Fitting an antibody Fv to vesicle-fusing ATPase

This site on vesicle-fusing ATPase mixes charged, polar and greasy side chains across helices, strands and loops. A binder must displace water from that surface and repay the cost with complementary shape and chemistry. Every structure and binding effect described here is computed, not measured.

Target sequence: MTDRFMQAARCPTDELSLTNCAVINDKEPQFEQHVTVRNVAHMYVFTLKKHPSVNAGTIAFSLPQRKWAGLSIGQEVKGRLHVY

Starting Fv: VH: EVQLQESGPSLVKPSQTLSLTCSVTGDSVDNDFWSWIRKFPGNKLEYMGYILISGKALYHPSLKSRISITRDTSKNQHYLQLSSVTTEDTATYYCANAGLDYWGEGTLVTVSA VL: DIVLTQSPATLSVTPGDSVSLSCRASQSIEGALHWYQQKSHESPRLLIKYADTLESGIPSRFSGSGSGTDFTLSINSVETEDFGMYFCQQDDTALRTFGGGTKLEIK

Structure prediction before any mutation:
């Protein structure tokens, strides 16, 4: 499994915020379906969704998601690539 | 518990490079991203930039030509270099973690001839 | 750049008074606003994150409210240990900005 860093960004639209998914660019390589964010003593798991409005190399989270997981904009989040 | 401590010279001459070290204990420097902030006389705070877990650094555009933030994971340290300093760079310099909930004690750096 | 404007610049009060400090953002930052206290010769101390969430170990007399562009830090019954500088900070962009600060001083 190969890992790749993506920088946390704000969700570009309210519609994507309501999905409760972490959103990446639709041209990103195939990742495993979930990403994990670690904050001190806690782990937070998000389902990935692809959308063209999210910039390459970034992973978009809504404000409620960032507040819940203690994420900062620009923080790196590790995704695991699905390799066949 | 995470602790941060800044160190370096307290007096730097104009046109020289200011070099500061942030020593981290209680966590590894590659578990978070680390920021540099300065406080000017008159109580103004400026976020200077940060270094990410990957080692990539991001800087305030106004400083981009003069600033470098690096790290040494074997020493558990982060570094700030600010080149071509002037008296307007006189400030207290802090290092902090990603959430800005852990700060170093701060170190006053005076730029004076 | 997101500009944070804090008011008033100075607030003079007697211990026991209740006060409110204002922070206004130049554009909507939803709830991505944090409040810090800084006493003389000390480092900034996080009080409230995400507009209204009290940090662990901070006295319950501190509270925060607001969203969008207008935010308030409230101190119910100021104690002598509360005097110092208060800063707001936005976390809606990768390069954060701070407000100009409010000095809370004894009357």
């Amino acid at each position: 499994m190969t890992d790749r860093f993506m920088q946390a960004a704000r969700c570009p639209t309210d519609e994507l915020s309501l999905t409760n998914c972490a959103v990446i660019n639709d041209k990103e390589p195939q990742f495993e379906q979930h990403v994990t964010v670690r904050n001190v003593a806690h782990m937070y798991v998000f389902t990935l969704k692809k959308h063209p409005s999210v910039n390459a190399g970034t992973i978009a989270f809504s404000l409620p998601q960032r507040k819940w997981a203690g994420l900062s904009i620009g923080q790196e989040v590790k995704g695991r690539l699905h390799v066949y | 518990e995470v602790q941060l401590q800044e160190s370096g010279p307290s007096l730097v001459k104009p046109s020289q490079t200011l070099s500061l070290t942030c020593s981290v204990t209680g966590d590894s420097v590659d578990n978070d991203f680390w920021s540099w902030i300065r406080k000017f006389p008159g109580n103004k705070l400026e976020y200077m930039g940060y270094i990410l877990i990957s080692g990539k650094a991001l800087y305030h555009p106004s400083l981009k030509s003069r600033i470098s933030i690096t790290r040494d994971t074997s020493k558990n340290q982060h570094y700030l270099q600010l080149s071509s300093v002037t008296t307007e760079d006189t400030a207290t310099y802090y290092c902090a973690n990603a959430g800005l909930d852990y700060w170093g004690e701060g170190t006053l750096v005076t730029v004076s001839a | 750049d997101i500009v944070l404007t804090q008011s008033p610049a100075t607030l003079s009060v007697t211990p026991g008074d209740s006060v409110s400090l204002s922070c206004r953002a130049s554009q909507s930052i939803e709830g991505a606003l944090h409040w810090y206290q800084q006493k003389s010769h000390e480092s900034p101390r996080l009080l409230i994150k995400y507009a209204d969430t009290l940090e662990s170990g901070i006295p319950s007399r501190f509270s925060g409210s607001g969203s969008g562009t207008d935010f308030t830090l409230s101190i119910n019954s100021v104690e002598t240990e509360d005097f110092g500088m208060y800063f707001c900070q936005q976390d809606d962009t990768a390069l954060r900005t701070f407000g100009g600060g409010t000095k809370l001083e004894i009357k």

Binder residues carry H: for the heavy chain or L: for the light chain, and target residues have no prefix. Numbering is sequential along each chain. Each mutant is made from, and compared with, the best design so far.

1. H:p.Leu58Ser shrinks a CDR-H2 leucine that only grazes Gln7. This is predicted to leave binding neither tighter nor looser, and the starting design stays. Serine finds no steady partner, while the H:Ala98 backbone gains a hydrogen bond to Ser72. The leucine probably contributes little.

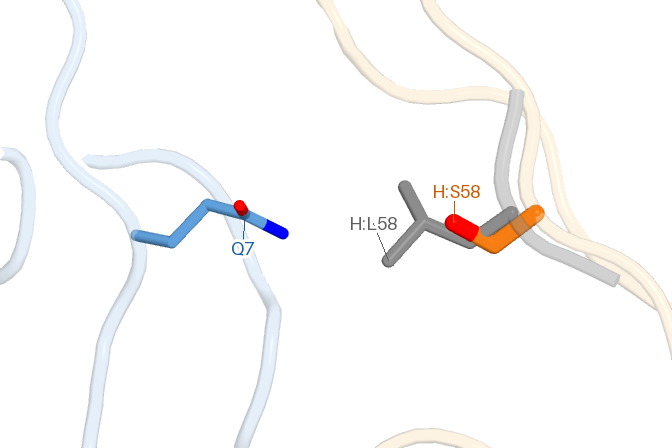
H:p.Leu58Ser near Gln7, with the old side chain gray, the new one orange and target residues blue. Only one of the repeated predictions is pictured each time, with dashes for its possible hydrogen bonds; the text goes by what most predictions agree on, which may be fewer bonds.

2. H:p.Phe33Leu, H:p.Ile53Leu and L:p.Arg96Ser come together. The phenylalanine rests on Ser72 and Gln75, the isoleucine meets Phe5 and bonds to Glu76 through its backbone, and the arginine hydrogen-bonds to Ser72 and the Ile73 backbone. Modelled with the target, this mutant seems a far weaker binder and is dropped. No reliable binding geometry emerges, so the responsible mutation is unknown.

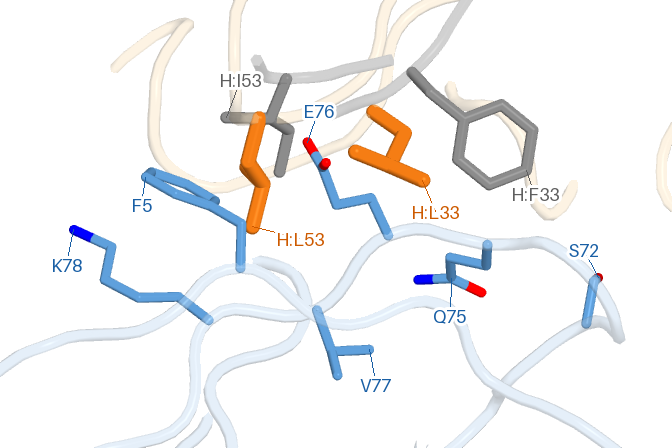
H:p.Ile53Leu and H:p.Phe33Leu beside Phe5, Ser72, Gln75 and Glu76.

3. H:p.Phe33Asp alone replaces the CDR-H1 ring lying against Ser72 and Gln75. The model estimates that this boosts binding, making it the best design so far. Aspartate hydrogen-bonds to the Glu76 backbone, which may outweigh having a like charge nearby. L:Glu30 also gains a salt bridge to Arg66, although L:Thr53 loses its bond to Lys67.

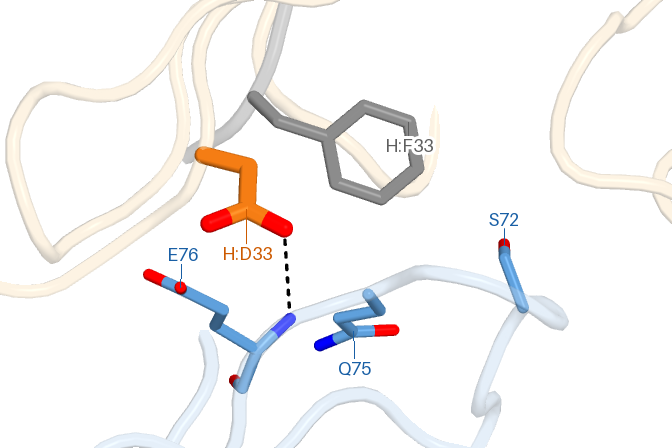
H:p.Phe33Asp beside Ser72, Gln75 and Glu76.

4. H:p.Asp30Glu lengthens an acid with no lasting contact, and H:p.Ile53Met replaces a CDR-H2 residue lying against Phe5 and Glu76. The pair is expected to make a tighter binder, and both are carried forward. Methionine keeps those contacts and the backbone bond, and also reaches Val77, while H:Glu30 remains unengaged. A flexible, greasy chain may fit these strands better, but neither mutation is tested alone.

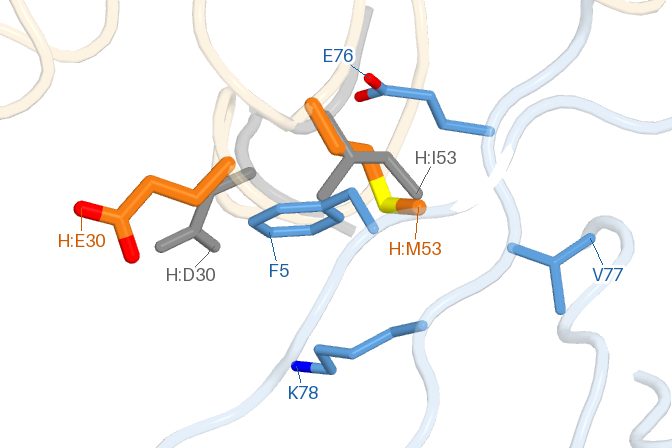
H:p.Ile53Met and H:p.Asp30Glu, with Phe5, Glu76, Val77 and Lys78.

5. H:p.Asp27Glu, H:p.Leu52Glu and H:p.Ser54Arg alter, respectively, a salt bridge to Arg38, packing against Glu76, and a serine that touches Phe5 and hydrogen-bonds to Glu76. The modelled mutant appears much weaker and is discarded. The Arg38 bridge survives, H:Arg54 pairs with Glu76, and H:Glu52 bonds to Gln7. However, H:Glu52 also presses its negative charge against Glu76, and L:Asp91 loses a backbone bond to Ile73. Either could offset the gains.

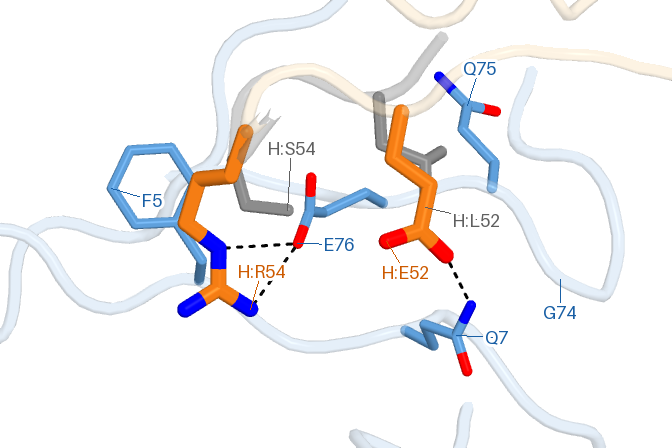
H:p.Leu52Glu and H:p.Ser54Arg near Phe5, Gln7 and Glu76.

6. L:p.Asp91Trp replaces a CDR-L3 aspartate that hydrogen-bonds to Ser72 and pairs backbone to backbone with Ile73. The model estimates a large loss of binding, so aspartate stays. Tryptophan still touches Ser72 and keeps the backbone pairing, but the bond to the serine disappears. A bulky ring probably suits this polar spot poorly.

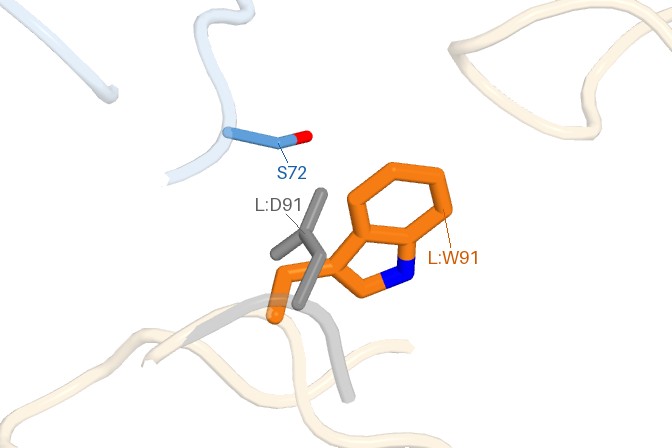
L:p.Asp91Trp beside Ser72.

7. H:p.Tyr50Thr removes a ring that skims Ile73 and Gly74. L:p.Tyr50Ile removes one that covers Leu63, Arg66, Lys67 and Gly70 and bonds to the Leu71 backbone. Predicted binding is about the same, and neither is kept. H:Thr50 makes no lasting contact, while L:Ile50 retains Leu63 and Lys67. New bonds from H:Lys56 to Gln7 and L:Thr53 to Lys67 may compensate for the losses.

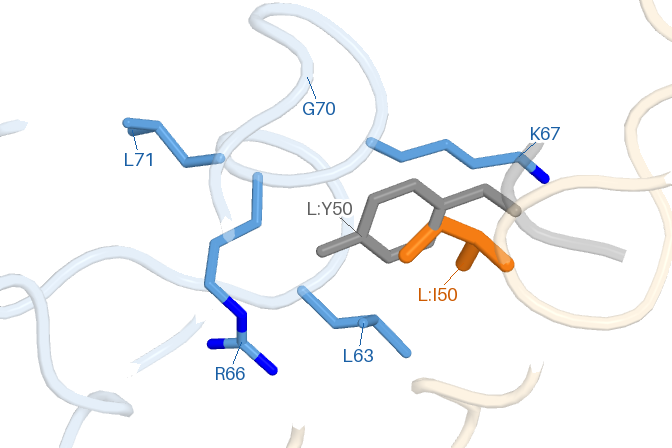
L:p.Tyr50Ile beside Leu63, Arg66, Lys67, Gly70 and Leu71.

8. H:p.Asp33Tyr replaces the aspartate bonded to the Glu76 backbone, and H:p.Lys56Arg changes a lysine at the fringe of Gln7 and Glu76. In the modelled complex, this seems a far weaker binder, and it is set aside. Tyrosine lies against Gln75 without the aspartate's bond, while arginine bonds to Gln7. L:Asp91 and L:Asp92 lose backbone bonds to Ile73 and Arg10, suggesting a disturbance that spreads to the light chain.

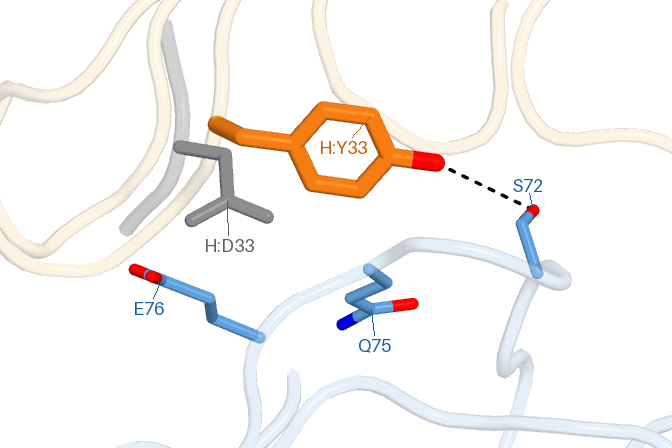
H:p.Asp33Tyr beside Ser72, Gln75 and Glu76.

9. H:p.Asp27Ala and L:p.Asp52Trp replace the acids paired with Arg38 and Lys67, while H:p.Leu52Gln replaces the leucine against Glu76. The model estimates sharply diminished binding, and none is retained. Alanine touches Val40, glutamine bonds to Gln7 and the Gly74 backbone, and tryptophan finds no stable contact. The lost salt bridges are a plausible cause, though glutamine may share the blame.

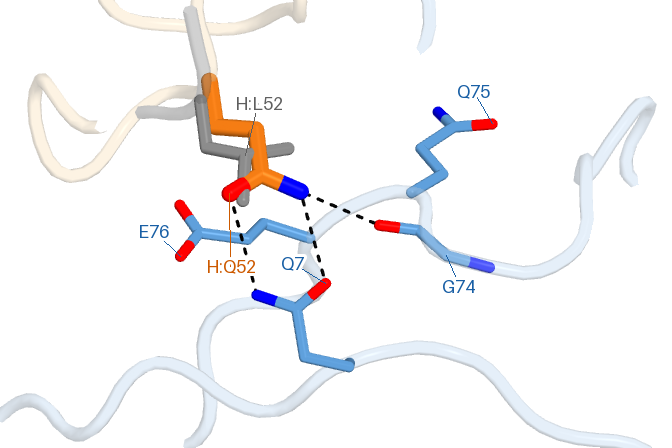
H:p.Leu52Gln near Gln7, Gly74, Gln75 and Glu76.

10. L:p.Lys49Leu changes a framework residue that brushes Gly70, L:p.Tyr50Glu replaces the ring over Leu63, Arg66 and Lys67, and L:p.Arg96Ile removes the arginine bonded to the Ile73 backbone. Together they are expected to make a much looser binder, which is dropped. The model cannot place it confidently, so there are no new contacts to explain the loss.

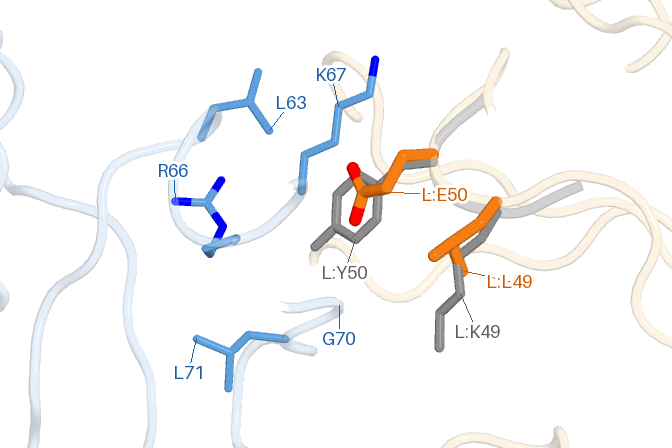
L:p.Tyr50Glu and L:p.Lys49Leu, laid onto the earlier design's pose near Leu63, Arg66, Lys67 and Gly70.

11. H:p.Asp33Trp, H:p.Asp101His and L:p.Asp92Gly replace aspartates that respectively bond to the Glu76 backbone, graze Val40 and form a salt bridge with Arg10. The modelled mutant seems no different as a binder and is not adopted. Tryptophan covers Ser72 and Gln75, histidine settles against Val40, and glycine keeps only a backbone bond to Arg10. Added packing may balance the lost polar contacts, so a ring at H:33 is not ruled out.

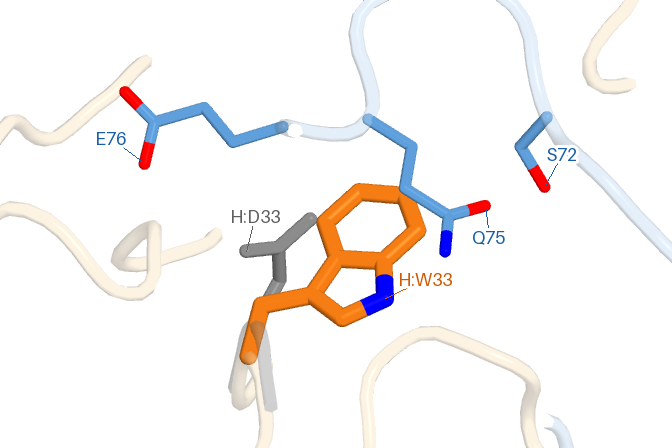
H:p.Asp33Trp beside Ser72, Gln75 and Glu76.

12. L:p.Ala94Leu enlarges a CDR-L3 residue just within reach of Ile73 and Gly74. The model estimates no real change in binding, and alanine stays. Leucine leans on Gly74, but glycine probably offers too little greasy surface to reward it.

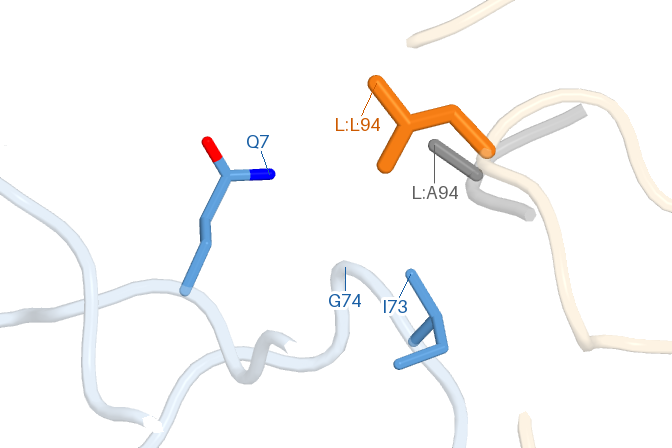
L:p.Ala94Leu near Gln7, Ile73 and Gly74.

13. L:p.Tyr50Arg replaces the CDR-L2 ring that spans Leu63, Arg66, Lys67 and Gly70 and bonds to the Leu71 backbone. This is predicted to loosen binding, so tyrosine remains. Arginine touches only Lys67. Since the mutant carrying isoleucine here holds level, the trouble may be the lost Leu63 contact and a positive charge beside basic residues.

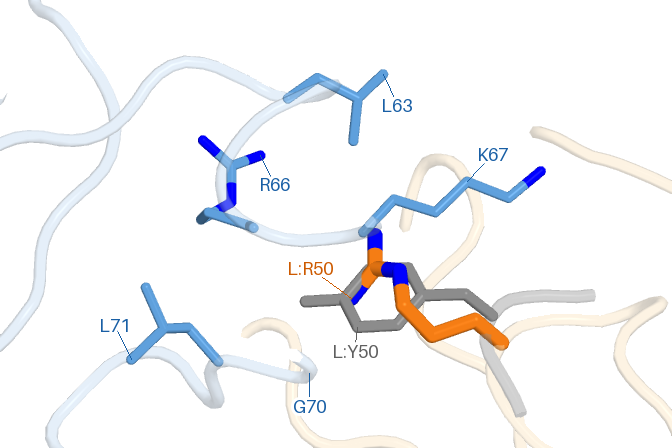
L:p.Tyr50Arg beside Leu63, Arg66, Lys67, Gly70 and Leu71.

14. L:p.Arg96Gln shortens and neutralizes the CDR-L3 side chain bonded to the Ile73 backbone. Modelled with the target, the mutant appears weaker and is not kept. Glutamine scarcely reaches Ser72, and new bonds from L:Tyr50 to the Arg66 backbone and L:Thr53 to Lys67 evidently fall short of compensating. Reaching this loop may take a long hydrogen-bond donor.

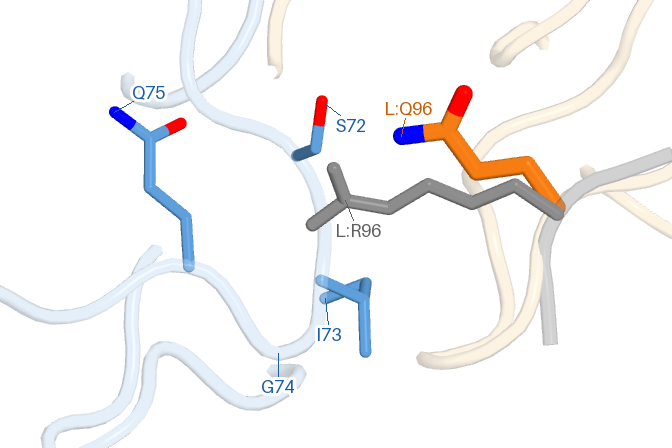
L:p.Arg96Gln near Ser72, Ile73, Gly74 and Gln75.

15. H:p.Leu52Phe enlarges the residue against Glu76, and L:p.Asp91Asn neutralizes the one bonded to Ser72 and Ile73. The model estimates diminished binding, and both are dropped. Each new residue keeps its predecessor's contacts, and H:Val2 additionally meets Val40, so the contacts do not explain the decline.

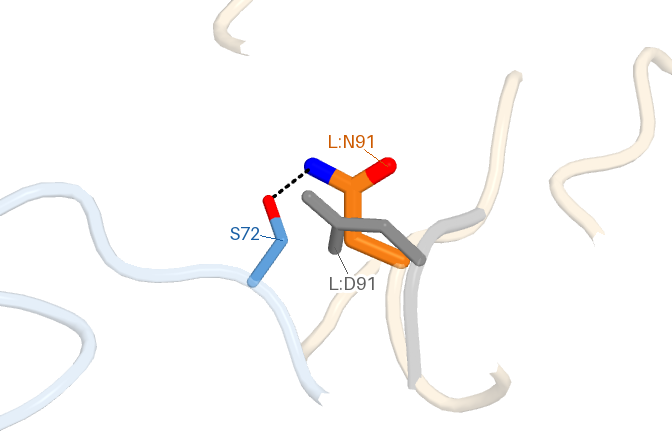
L:p.Asp91Asn beside Ser72.

16. H:p.Asn31Asp and H:p.Leu58Glu change residues that skim Arg38 and Gln7, while H:p.Ala98Tyr enlarges a CDR-H3 residue with no lasting contact. The combination is predicted to bind more tightly and becomes the best design so far. Tyrosine lies along Ser72, Gly74 and Gln75 and bonds to the Ile73 backbone, which L:Asp91 and L:Arg96 release. The H:Asp31 backbone bonds to Arg38, neighboring H:Asp32 gains a salt bridge to it, and H:Glu58 stays free. H:Lys56 and L:Lys49 add bonds to Gln7 and the Gly70 backbone. Both loop coverage and charge pairing may help, but their shares are unresolved.

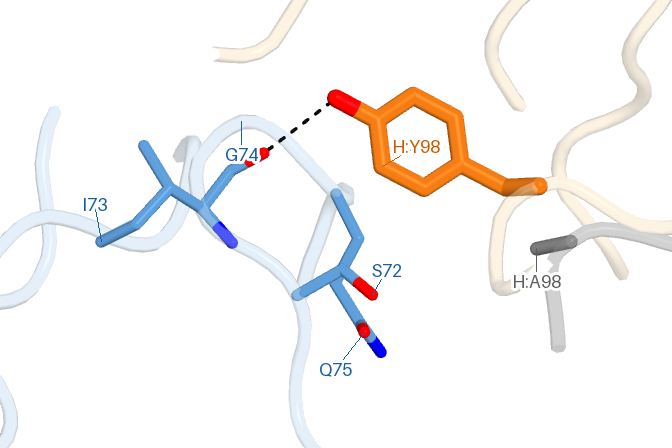
H:p.Ala98Tyr beside Ser72, Ile73, Gly74 and Gln75.

17. H:p.Leu52Ser shrinks the leucine now resting on Gln7 and Glu76. The modelled mutant seems a weaker binder, so leucine stays. Serine hydrogen-bonds to Glu76 and H:Tyr50 to Gln7, but the packing against Gln7 goes, as do the H:Asp32 salt bridge and the H:Lys56 bond. Leucine's shape may help seat the surrounding loops.

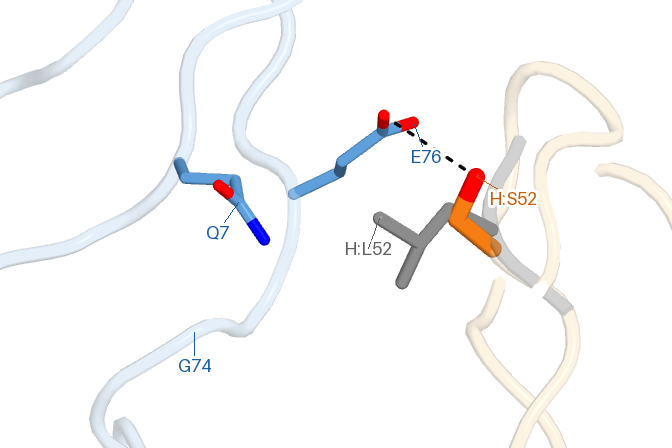
H:p.Leu52Ser near Gln7, Gly74 and Glu76.

The best design overall is mutant 16, predicted to bind far better than the start, with a confidently modelled interface. It carries H:p.Asp30Glu, H:p.Asn31Asp, H:p.Phe33Asp, H:p.Ile53Met, H:p.Leu58Glu and H:p.Ala98Tyr, and its light chain is unchanged.

Final Fv: VH: EVQLQESGPSLVKPSQTLSLTCSVTGDSVEDDDWSWIRKFPGNKLEYMGYILMSGKAEYHPSLKSRISITRDTSKNQHYLQLSSVTTEDTATYYCANYGLDYWGEGTLVTVSA VL: DIVLTQSPATLSVTPGDSVSLSCRASQSIEGALHWYQQKSHESPRLLIKYADTLESGIPSRFSGSGSGTDFTLSINSVETEDFGMYFCQQDDTALRTFGGGTKLEIK

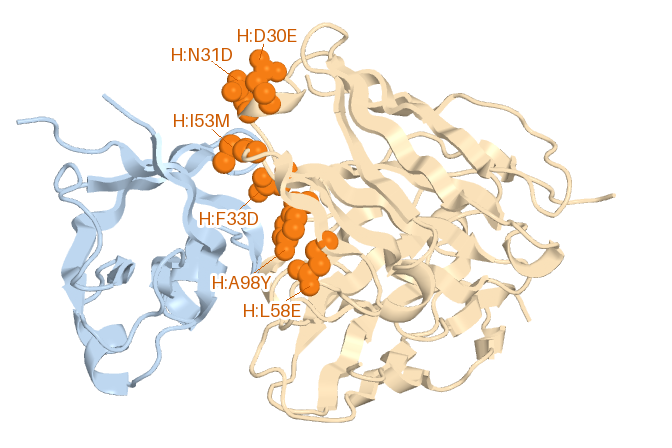
The final complex, with the target pale blue, the binder pale orange and side chains that differ from the start as orange spheres.

The predictions favor a binder that engages the stretch from Ser72 to Glu76, backbone included. The best-supported choices are aspartate at H:33 for the Glu76 backbone, and aspartate at L:91 and arginine at L:96 for the Ser72 loop. Tyrosine at H:98 also covers that loop, though it is tested only with other mutations. Along the strands, the favored design places leucine at H:52 against Gln7 and Glu76, and methionine at H:53 and serine at H:54 against Phe5 and Glu76.

Around this center, acids meet the target's basic residues: H:Asp27 and H:Asp32 at Arg38, L:Asp92 at Arg10, L:Glu30 at Arg66 and L:Asp52 at Lys67. None of these bridges is tested in isolation. The helix bearing Leu63 appears to suit an uncharged side chain with a greasy face at L:50, while H:58 and L:94 seem to matter little.

The predictions argue against a bulky ring at L:91, a positive charge at L:50, a shorter neutral side chain at L:96, and trading H:Leu52 for a small polar residue. An extra hydrogen bond or salt bridge does not by itself signal tighter predicted binding, so weigh each against the contacts it displaces.